# Designing a nanobody against a HicA family toxin

A glutamate in a loop of the target meets four residues of the starting nanobody at once. The target is a HicA family addiction module toxin from the Terrabacteria group. All structures and binding outcomes here come from computer prediction, not laboratory measurement.

Target sequence: MAQRPKRATGRQLVRALERLGWRVDRTKGSHHIMRHPEFRRTTLSIPVHGNQALPIGTLMNILKDAQVDVERFNELV

Starting nanobody: QVQLVETGGGLVQPGGSLRLSCAASGFDISDHWMGWARQVPGKGLEWVSYITIRGTTYYQDSVKGRFTISRDNAKSTVYLQMNSLKPEDTAVYYCATVPGFTSSVAGFSSWGQGTQVTVSS

The predicted pose of the binder on its target:
């Protein structure tokens, strides 16, 4: 039933979220702050550290906040 | 409280068209993403299409270009226009609320009872 998410860097996650209409609003240090018009009360904070993969817990929390299921995410990376 | 009722199914020949309706009561559909899923005989339940609050539409690849989802918030109704129907579209079609960006039915909720679509010569 549920898939495990593919490993992804912060840059890969930002690109995947942009394909779903999330937009980088600003950067704050190494974090990209993203917003989406469908989810006006939600901002995402995506750590971007070169080619370093996100810890799986961080990835899962961001996907939950972004309202993106693992199956959709895996199609985008 | 929450109820979705699908209508408009039936028997149609290949190449035909059907328009499904999903009447909602007990909540305001204007605050929800709405979608369709189908139970194909011999296969599992699969998502078909969904429409966001702002009106953006998503379709599974097998129906893209043939099916059109729409919503009429004033009538509390969601539609699925199905054109160029094929035998593989034969299924029970369900309306549901959709939690977000998905390529599965995980998290779909408030399911209706379904309407049968049969595409056969």
């Amino acid at each position: 039933m549920a898939q495990r998410p593919k490993r992804a860097t912060g840059r890969q996650l930002v690109r995947a979220l942009e394909r779903l209409g999330w937009r980088v609003d600003r950067t704050k240090g190494s974090h990209h702050i993203m917003r989406h018009p469908e989810f006006r009360r939600t901002t995402l904070s995506i750590p971007v550290h070169g080619n370093q993969a996100l810890p799986i817990g961080t990835l899962m929390n961001i996907l939950k906040d972004a309202q993106v299921d693992v199956e959709r995410f895996n199609e985008l990376v | 409280q929450v109820q979705l009722v699908e209508t408009g199914g039936g028997l149609v020949q290949p190449g035909g068209s059907l328009r499904l309706s999903c009447a909602a009561s007990g909540f305001d559909i204007s605050d929800h993403w709405m979608g369709w899923a189908r139970q194909v005989p011999g296969k599992g339940l699969e998502w078909v299409s969904y429409i966001t609050i702002r009106g953006t539409t998503y379709y599974q690849d097998s129906v893209k270009g043939r099916f059109t989802i729409s919503r009429d918030n004033a009538k509390s109704t969601v539609y699925l226009q199905m054109n160029s129907l094929k035998p593989e579209d034969t299924a029970v079609y369900y309306c549901a609320t959709v939690p977000g960006f998905t390529s599965s039915v995980a998290g779909f909720s408030s399911w209706g009872q379904g309407t049968q679509v049969t595409v056969s010569s």

Numbering runs sequentially along each chain, not by an antibody scheme. That glutamate is the target's E38, contacted by the nanobody's W33 in CDR1 and T52, I53 and R54 in CDR2. From CDR3, F101 rests against the target's L20, H36, F39 and V68, while T102, S103 and S104 make hydrogen bonds in the stretch from target D69 to E75.

Every replacement is made in the nanobody, and each mutant is compared with the current lead, initially the starting design.

## T102N

What does T102N do in CDR3? Predicted affinity decreases. Threonine hydrogen-bonds to the target's D69, and its backbone to R72. Asparagine is also polar, but its longer, unbranched side chain may not reproduce that geometry. The mutant has no reliable modelled pose, so this remains an inference.

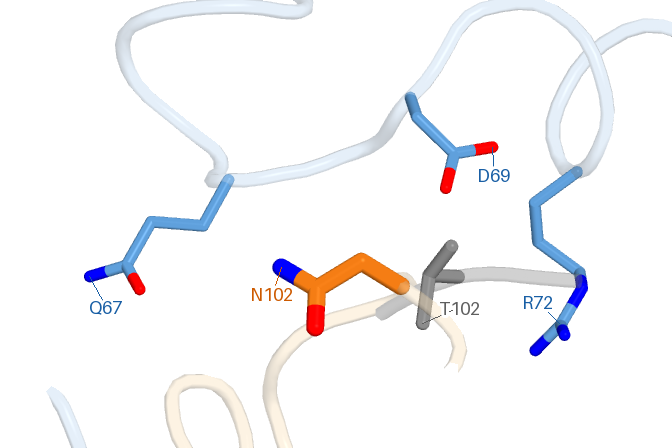
T102N near the target's Q67, D69 and R72, with the old side chain gray, the new one orange and target residues blue. In every panel, a dashed line is a polar contact in that particular model; the text follows the consensus of the predictions, so the two can differ.

## I53T

How does I53T, in CDR2, fare? The calculation disfavors it. Isoleucine's only contact is a backbone hydrogen bond to the target's E38, which threonine could in principle keep. Yet the mutant cannot be placed with confidence, and the contacts do not say why.

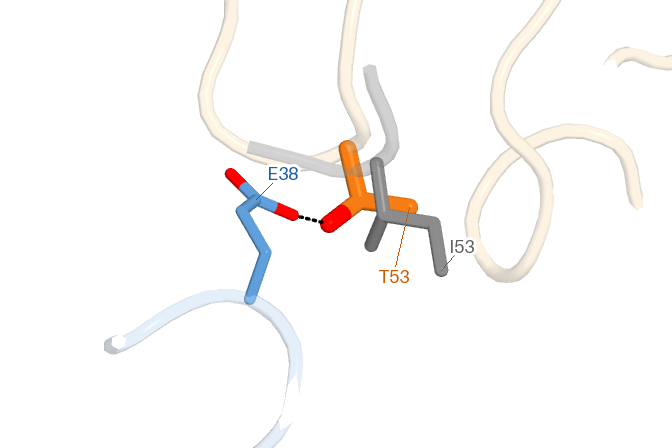
I53T beside the target's E38.

## T52R

What about T52R, one position earlier? Predicted affinity falls. Threonine both hydrogen-bonds to the target's E38 and lies against it. Arginine offers an opposite charge to the glutamate, but no dependable complex emerges, perhaps because it is too long for the space.

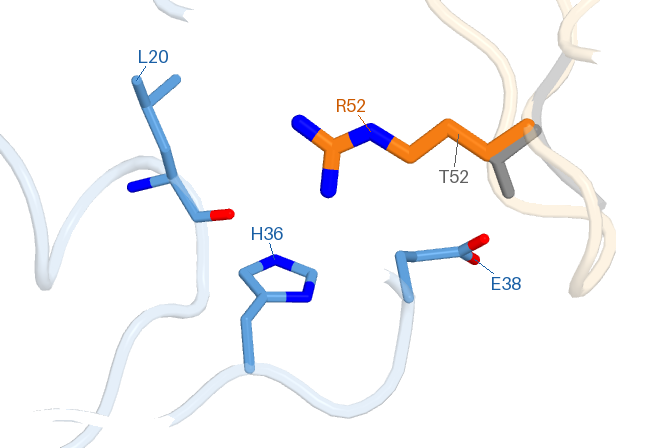
T52R overlaid on the earlier design's pose, with the target's L20, H36 and E38.

## R54L

What follows from R54L, also in CDR2? Predicted affinity increases greatly, and this mutant becomes the current lead. Arginine lies against the target's P37 and E38 and makes a backbone hydrogen bond to E38, but it also brings positive charge close to the target's R40. Leucine keeps the contacts without the charge. Relief of repulsion probably contributes, along with a good nonpolar fit against the proline.

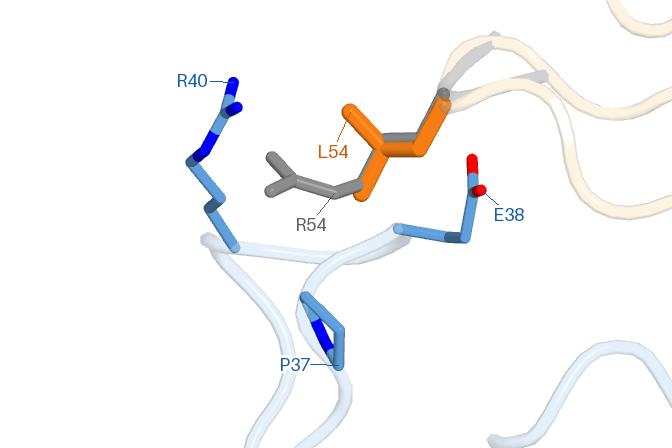
R54L with the target's P37, E38 and R40.

## I53R

With L54 in place, how does I53R compare? The calculation favors it, so it is carried forward. Isoleucine offered only its backbone hydrogen bond to the target's E38. Arginine retains that, lies along the glutamate, hydrogen-bonds to its backbone and forms a salt bridge with it. These additions plausibly explain the gain, and they show how local charge effects can be: the design now has an arginine right next to the position that just lost one.

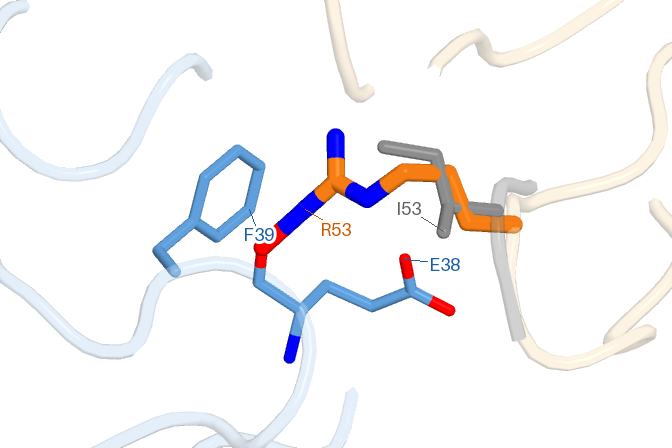
I53R with the target's E38 and F39.

## A106S

Does A106S, in CDR3, make a difference? Predicted affinity is essentially unchanged, and A106 stays. Neither residue is in sustained contact with the target, so the added hydroxyl has no evident partner there.

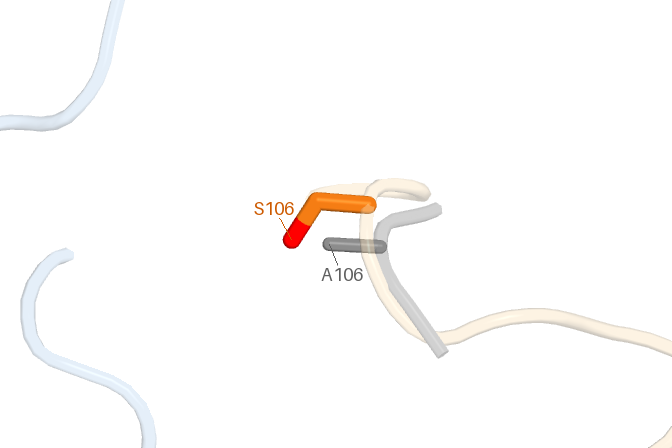
A106S, with no target residue near enough to draw.

## L54A

What happens when L54A shortens the CDR2 leucine? Predicted affinity drops sharply. The backbone hydrogen bond to the target's E38 survives, but alanine no longer reaches to rest against P37 and E38. The nanobody's F101 also loses a contact with target Q67. Removing charge at position 54 is apparently not enough, and the side chain must also cover this patch.

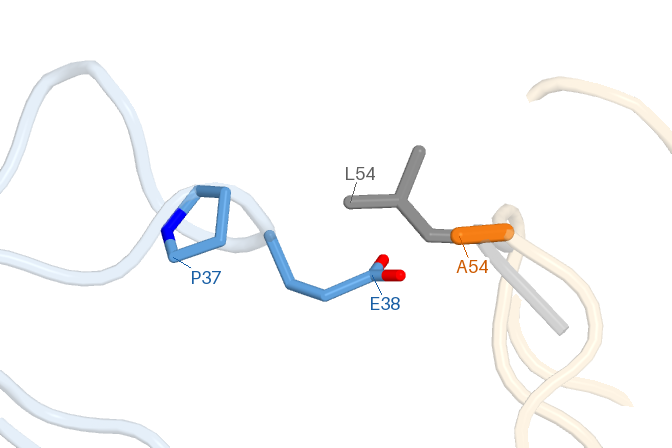
L54A beside the target's P37 and E38.

## R53N

And if R53N puts a neutral amide in CDR2? The mutant is disfavored by the calculation. Arginine's salt bridge, hydrogen bonds and close fit with the target's E38 give way to a glancing contact, and the nanobody's W33 loses its own hydrogen bond to E38. This supports the idea that length and positive charge both help at position 53.

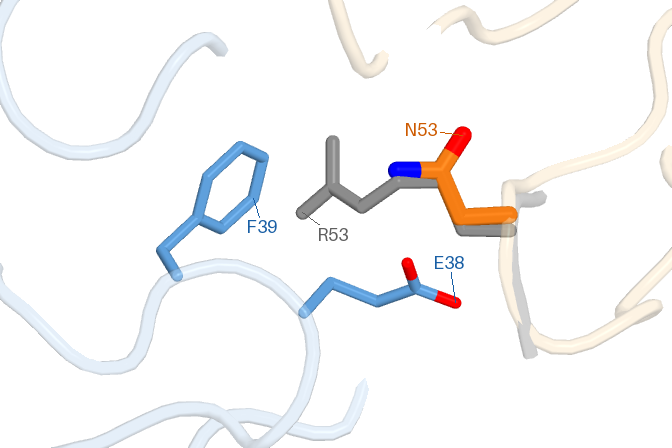
R53N with the target's E38 and F39.

## T52K

How does lysine do in T52K? Predicted affinity decreases steeply. The threonine that sat against the target's E38 and hydrogen-bonded to it is gone, and the complex becomes uncertain. Lysine is slimmer than arginine, but probably still too long here.

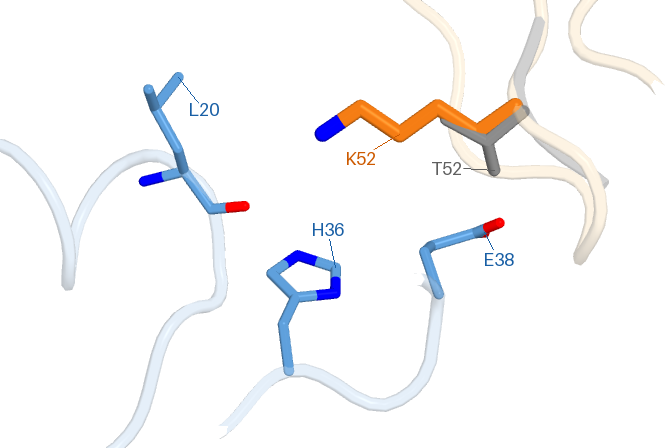
T52K overlaid on the earlier design's pose, with the target's L20, H36 and E38.

## T52R with R53 and L54

What does T52R do now that its CDR2 neighbors have changed? The calculation strongly disfavors it. Again threonine's snug, hydrogen-bonded contact with the target's E38 is exchanged for a pose that cannot be trusted. Long, positive side chains seem unsuited to position 52 in either setting, despite the nearby acid.

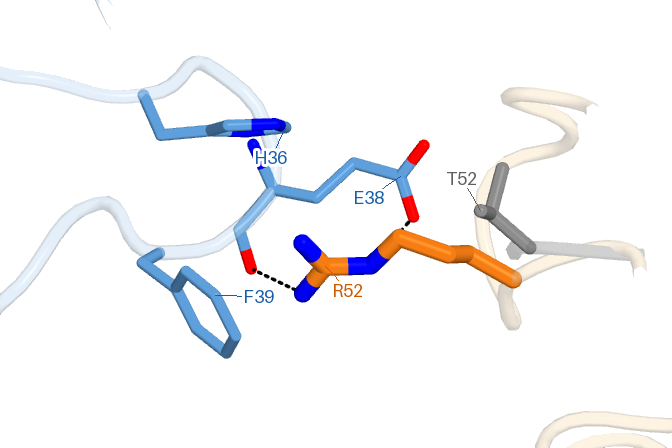
T52R with the target's H36, E38 and F39.

## P99Q

What is the effect of P99Q in CDR3? Predicted affinity rises, making this mutant the current lead. Proline only grazes the target's Q67, glutamine has no lasting target contact, and the nanobody's F101 stops resting on Q67. The contacts do not explain the gain. Releasing proline's backbone constraint might let the loop settle better, but that is conjecture.

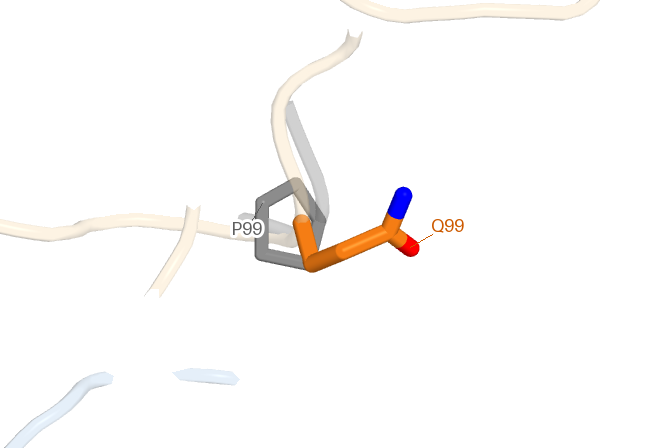
P99Q, with no target residue within drawing range.

## W33N

Turning to CDR1, what comes of W33N? There is a large decrease in predicted affinity. Tryptophan hydrogen-bonds to the target's E38 while laying its broad rings against E38 and F39. Asparagine can donate a hydrogen bond but cannot supply that surface, which may be why no convincing pose is found.

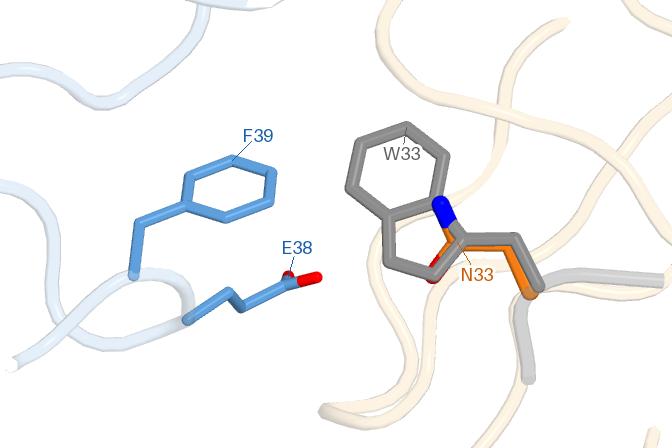
W33N beside the target's E38 and F39.

## G55K

How does the calculation respond to G55K in CDR2? It rates the two designs about equally, so G55 is retained. Glycine just brushes the target's E38, and lysine forms no persistent contact with the target. A positive charge in the neighborhood seems to add little unless it actually engages the glutamate.

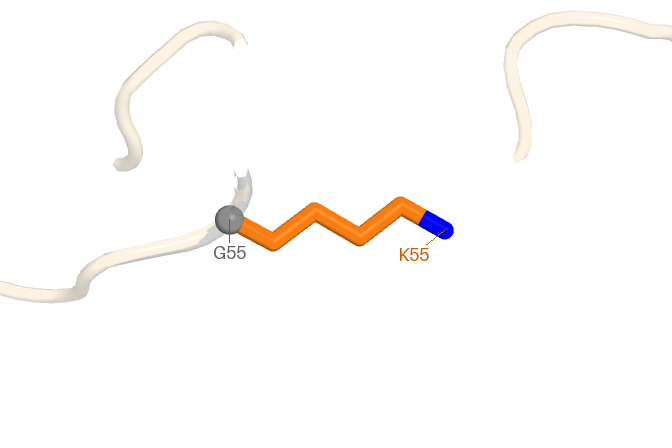
G55K, with no target residue close enough to show.

## F101Q

What does F101Q mean for CDR3? Predicted affinity falls a long way. Phenylalanine nestles among the target's L20, H36, F39 and V68, while its backbone hydrogen-bonds to the backbone of Q67 and D69. Glutamine would put a polar amide in this largely nonpolar pocket and fill it less well, a likely reason that the mutant's placement is unreliable.

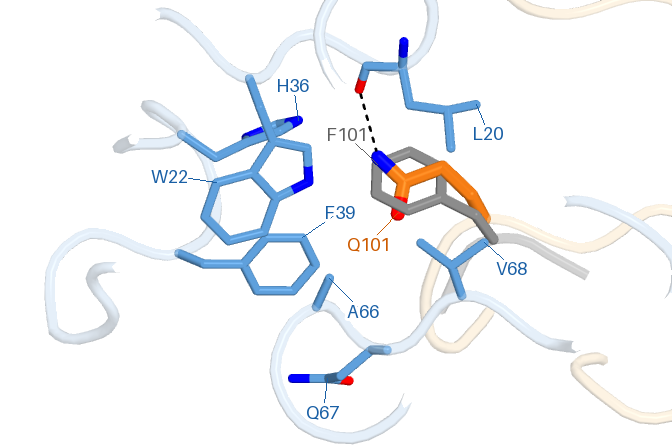
F101Q among target residues including L20, H36, F39 and V68.

## L54Y

Where does L54Y, an aromatic replacement in CDR2, leave the design? It is heavily disfavored by the calculation. Like leucine, tyrosine lies against the target's P37 and E38 and keeps the backbone hydrogen bond to E38, so the contacts alone do not account for the loss. Taken with arginine and alanine, it suggests that this spot prefers a medium-sized aliphatic side chain.

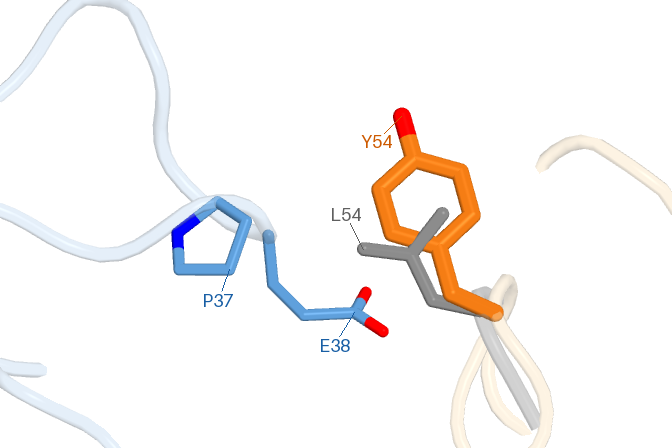
L54Y next to the target's P37 and E38.

## F101Y

What does one added hydroxyl do in F101Y? Predicted affinity decreases greatly. Tyrosine keeps phenylalanine's backbone hydrogen bonds and still sits against the target's L20, F39 and V68. It now hydrogen-bonds to target H36 instead of packing against it, and also to the backbone of L20. Elsewhere, the nanobody's framework residue W47 loses contact with target R72.

The new bonds may not repay the cost of burying a hydroxyl and making room for it. As with glutamine, the pocket appears to resist polar groups.

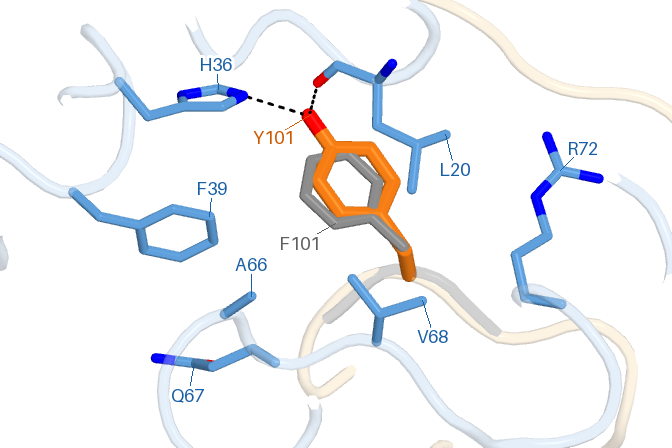
F101Y among target residues including L20, H36, F39, V68 and R72.

## S103L

How does S103L play out in CDR3? The calculation disfavors it. In the current lead, serine lies against the target's E71 and R72 and hydrogen-bonds to R72 and E75. Leucine touches all three and keeps a backbone hydrogen bond to D69, but the bonds to R72 and E75 disappear, as does the contact between nanobody W47 and target R72. This charged helical surface seems better served by a small hydroxyl group than by hydrocarbon.

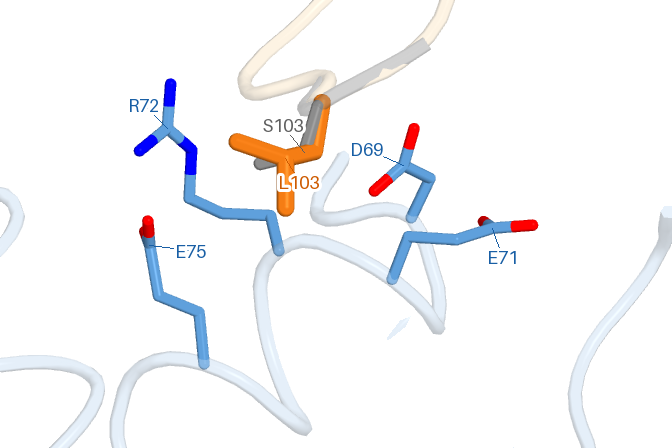
S103L with the target's D69, E71, R72 and E75.

## What this target wants from a binder

The best design carries R54L, I53R and P99Q. Its modelled interface is confident, and its predicted affinity is far higher than that of the starting nanobody.

Final sequence: QVQLVETGGGLVQPGGSLRLSCAASGFDISDHWMGWARQVPGKGLEWVSYITRLGTTYYQDSVKGRFTISRDNAKSTVYLQMNSLKPEDTAVYYCATVQGFTSSVAGFSSWGQGTQVTVSS

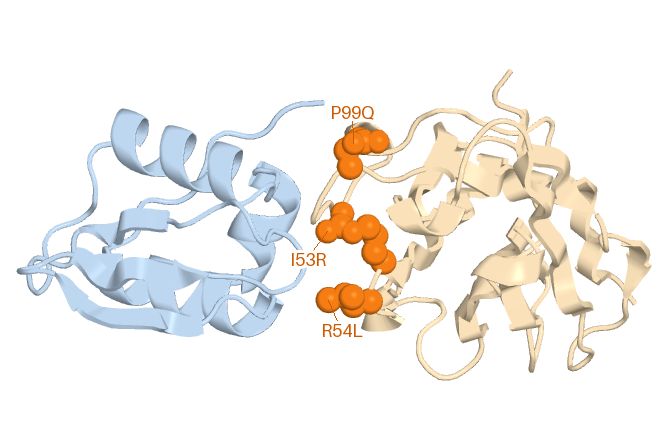
The whole final complex, with the target pale blue, the nanobody pale orange and the side chains that differ from the start as orange spheres.

Around the target's E38, the predictions favor a distinct side chain at each nanobody position: a broad tryptophan at 33, a compact hydrogen-bonding threonine at 52, an arginine at 53 for the salt bridge, and a leucine at 54 to cover target P37 without putting positive charge near R40.

In CDR3, they favor phenylalanine at 101 for the pocket formed by the target's L20, H36, F39 and V68, followed by small hydroxyl-bearing residues at 102 and 103 facing target D69, R72 and E75. The nanobody's W47 and Y50 also contact R72, though neither was varied. Glutamine is preferred to proline at 99 for reasons that remain unclear, while the replacements at 55 and 106 make little difference.

The predictions argue against long positive side chains at 52, short polar ones at 33 or 53, anything much smaller or bulkier than leucine at 54, polar groups in the pocket at 101, asparagine at 102 and leucine at 103.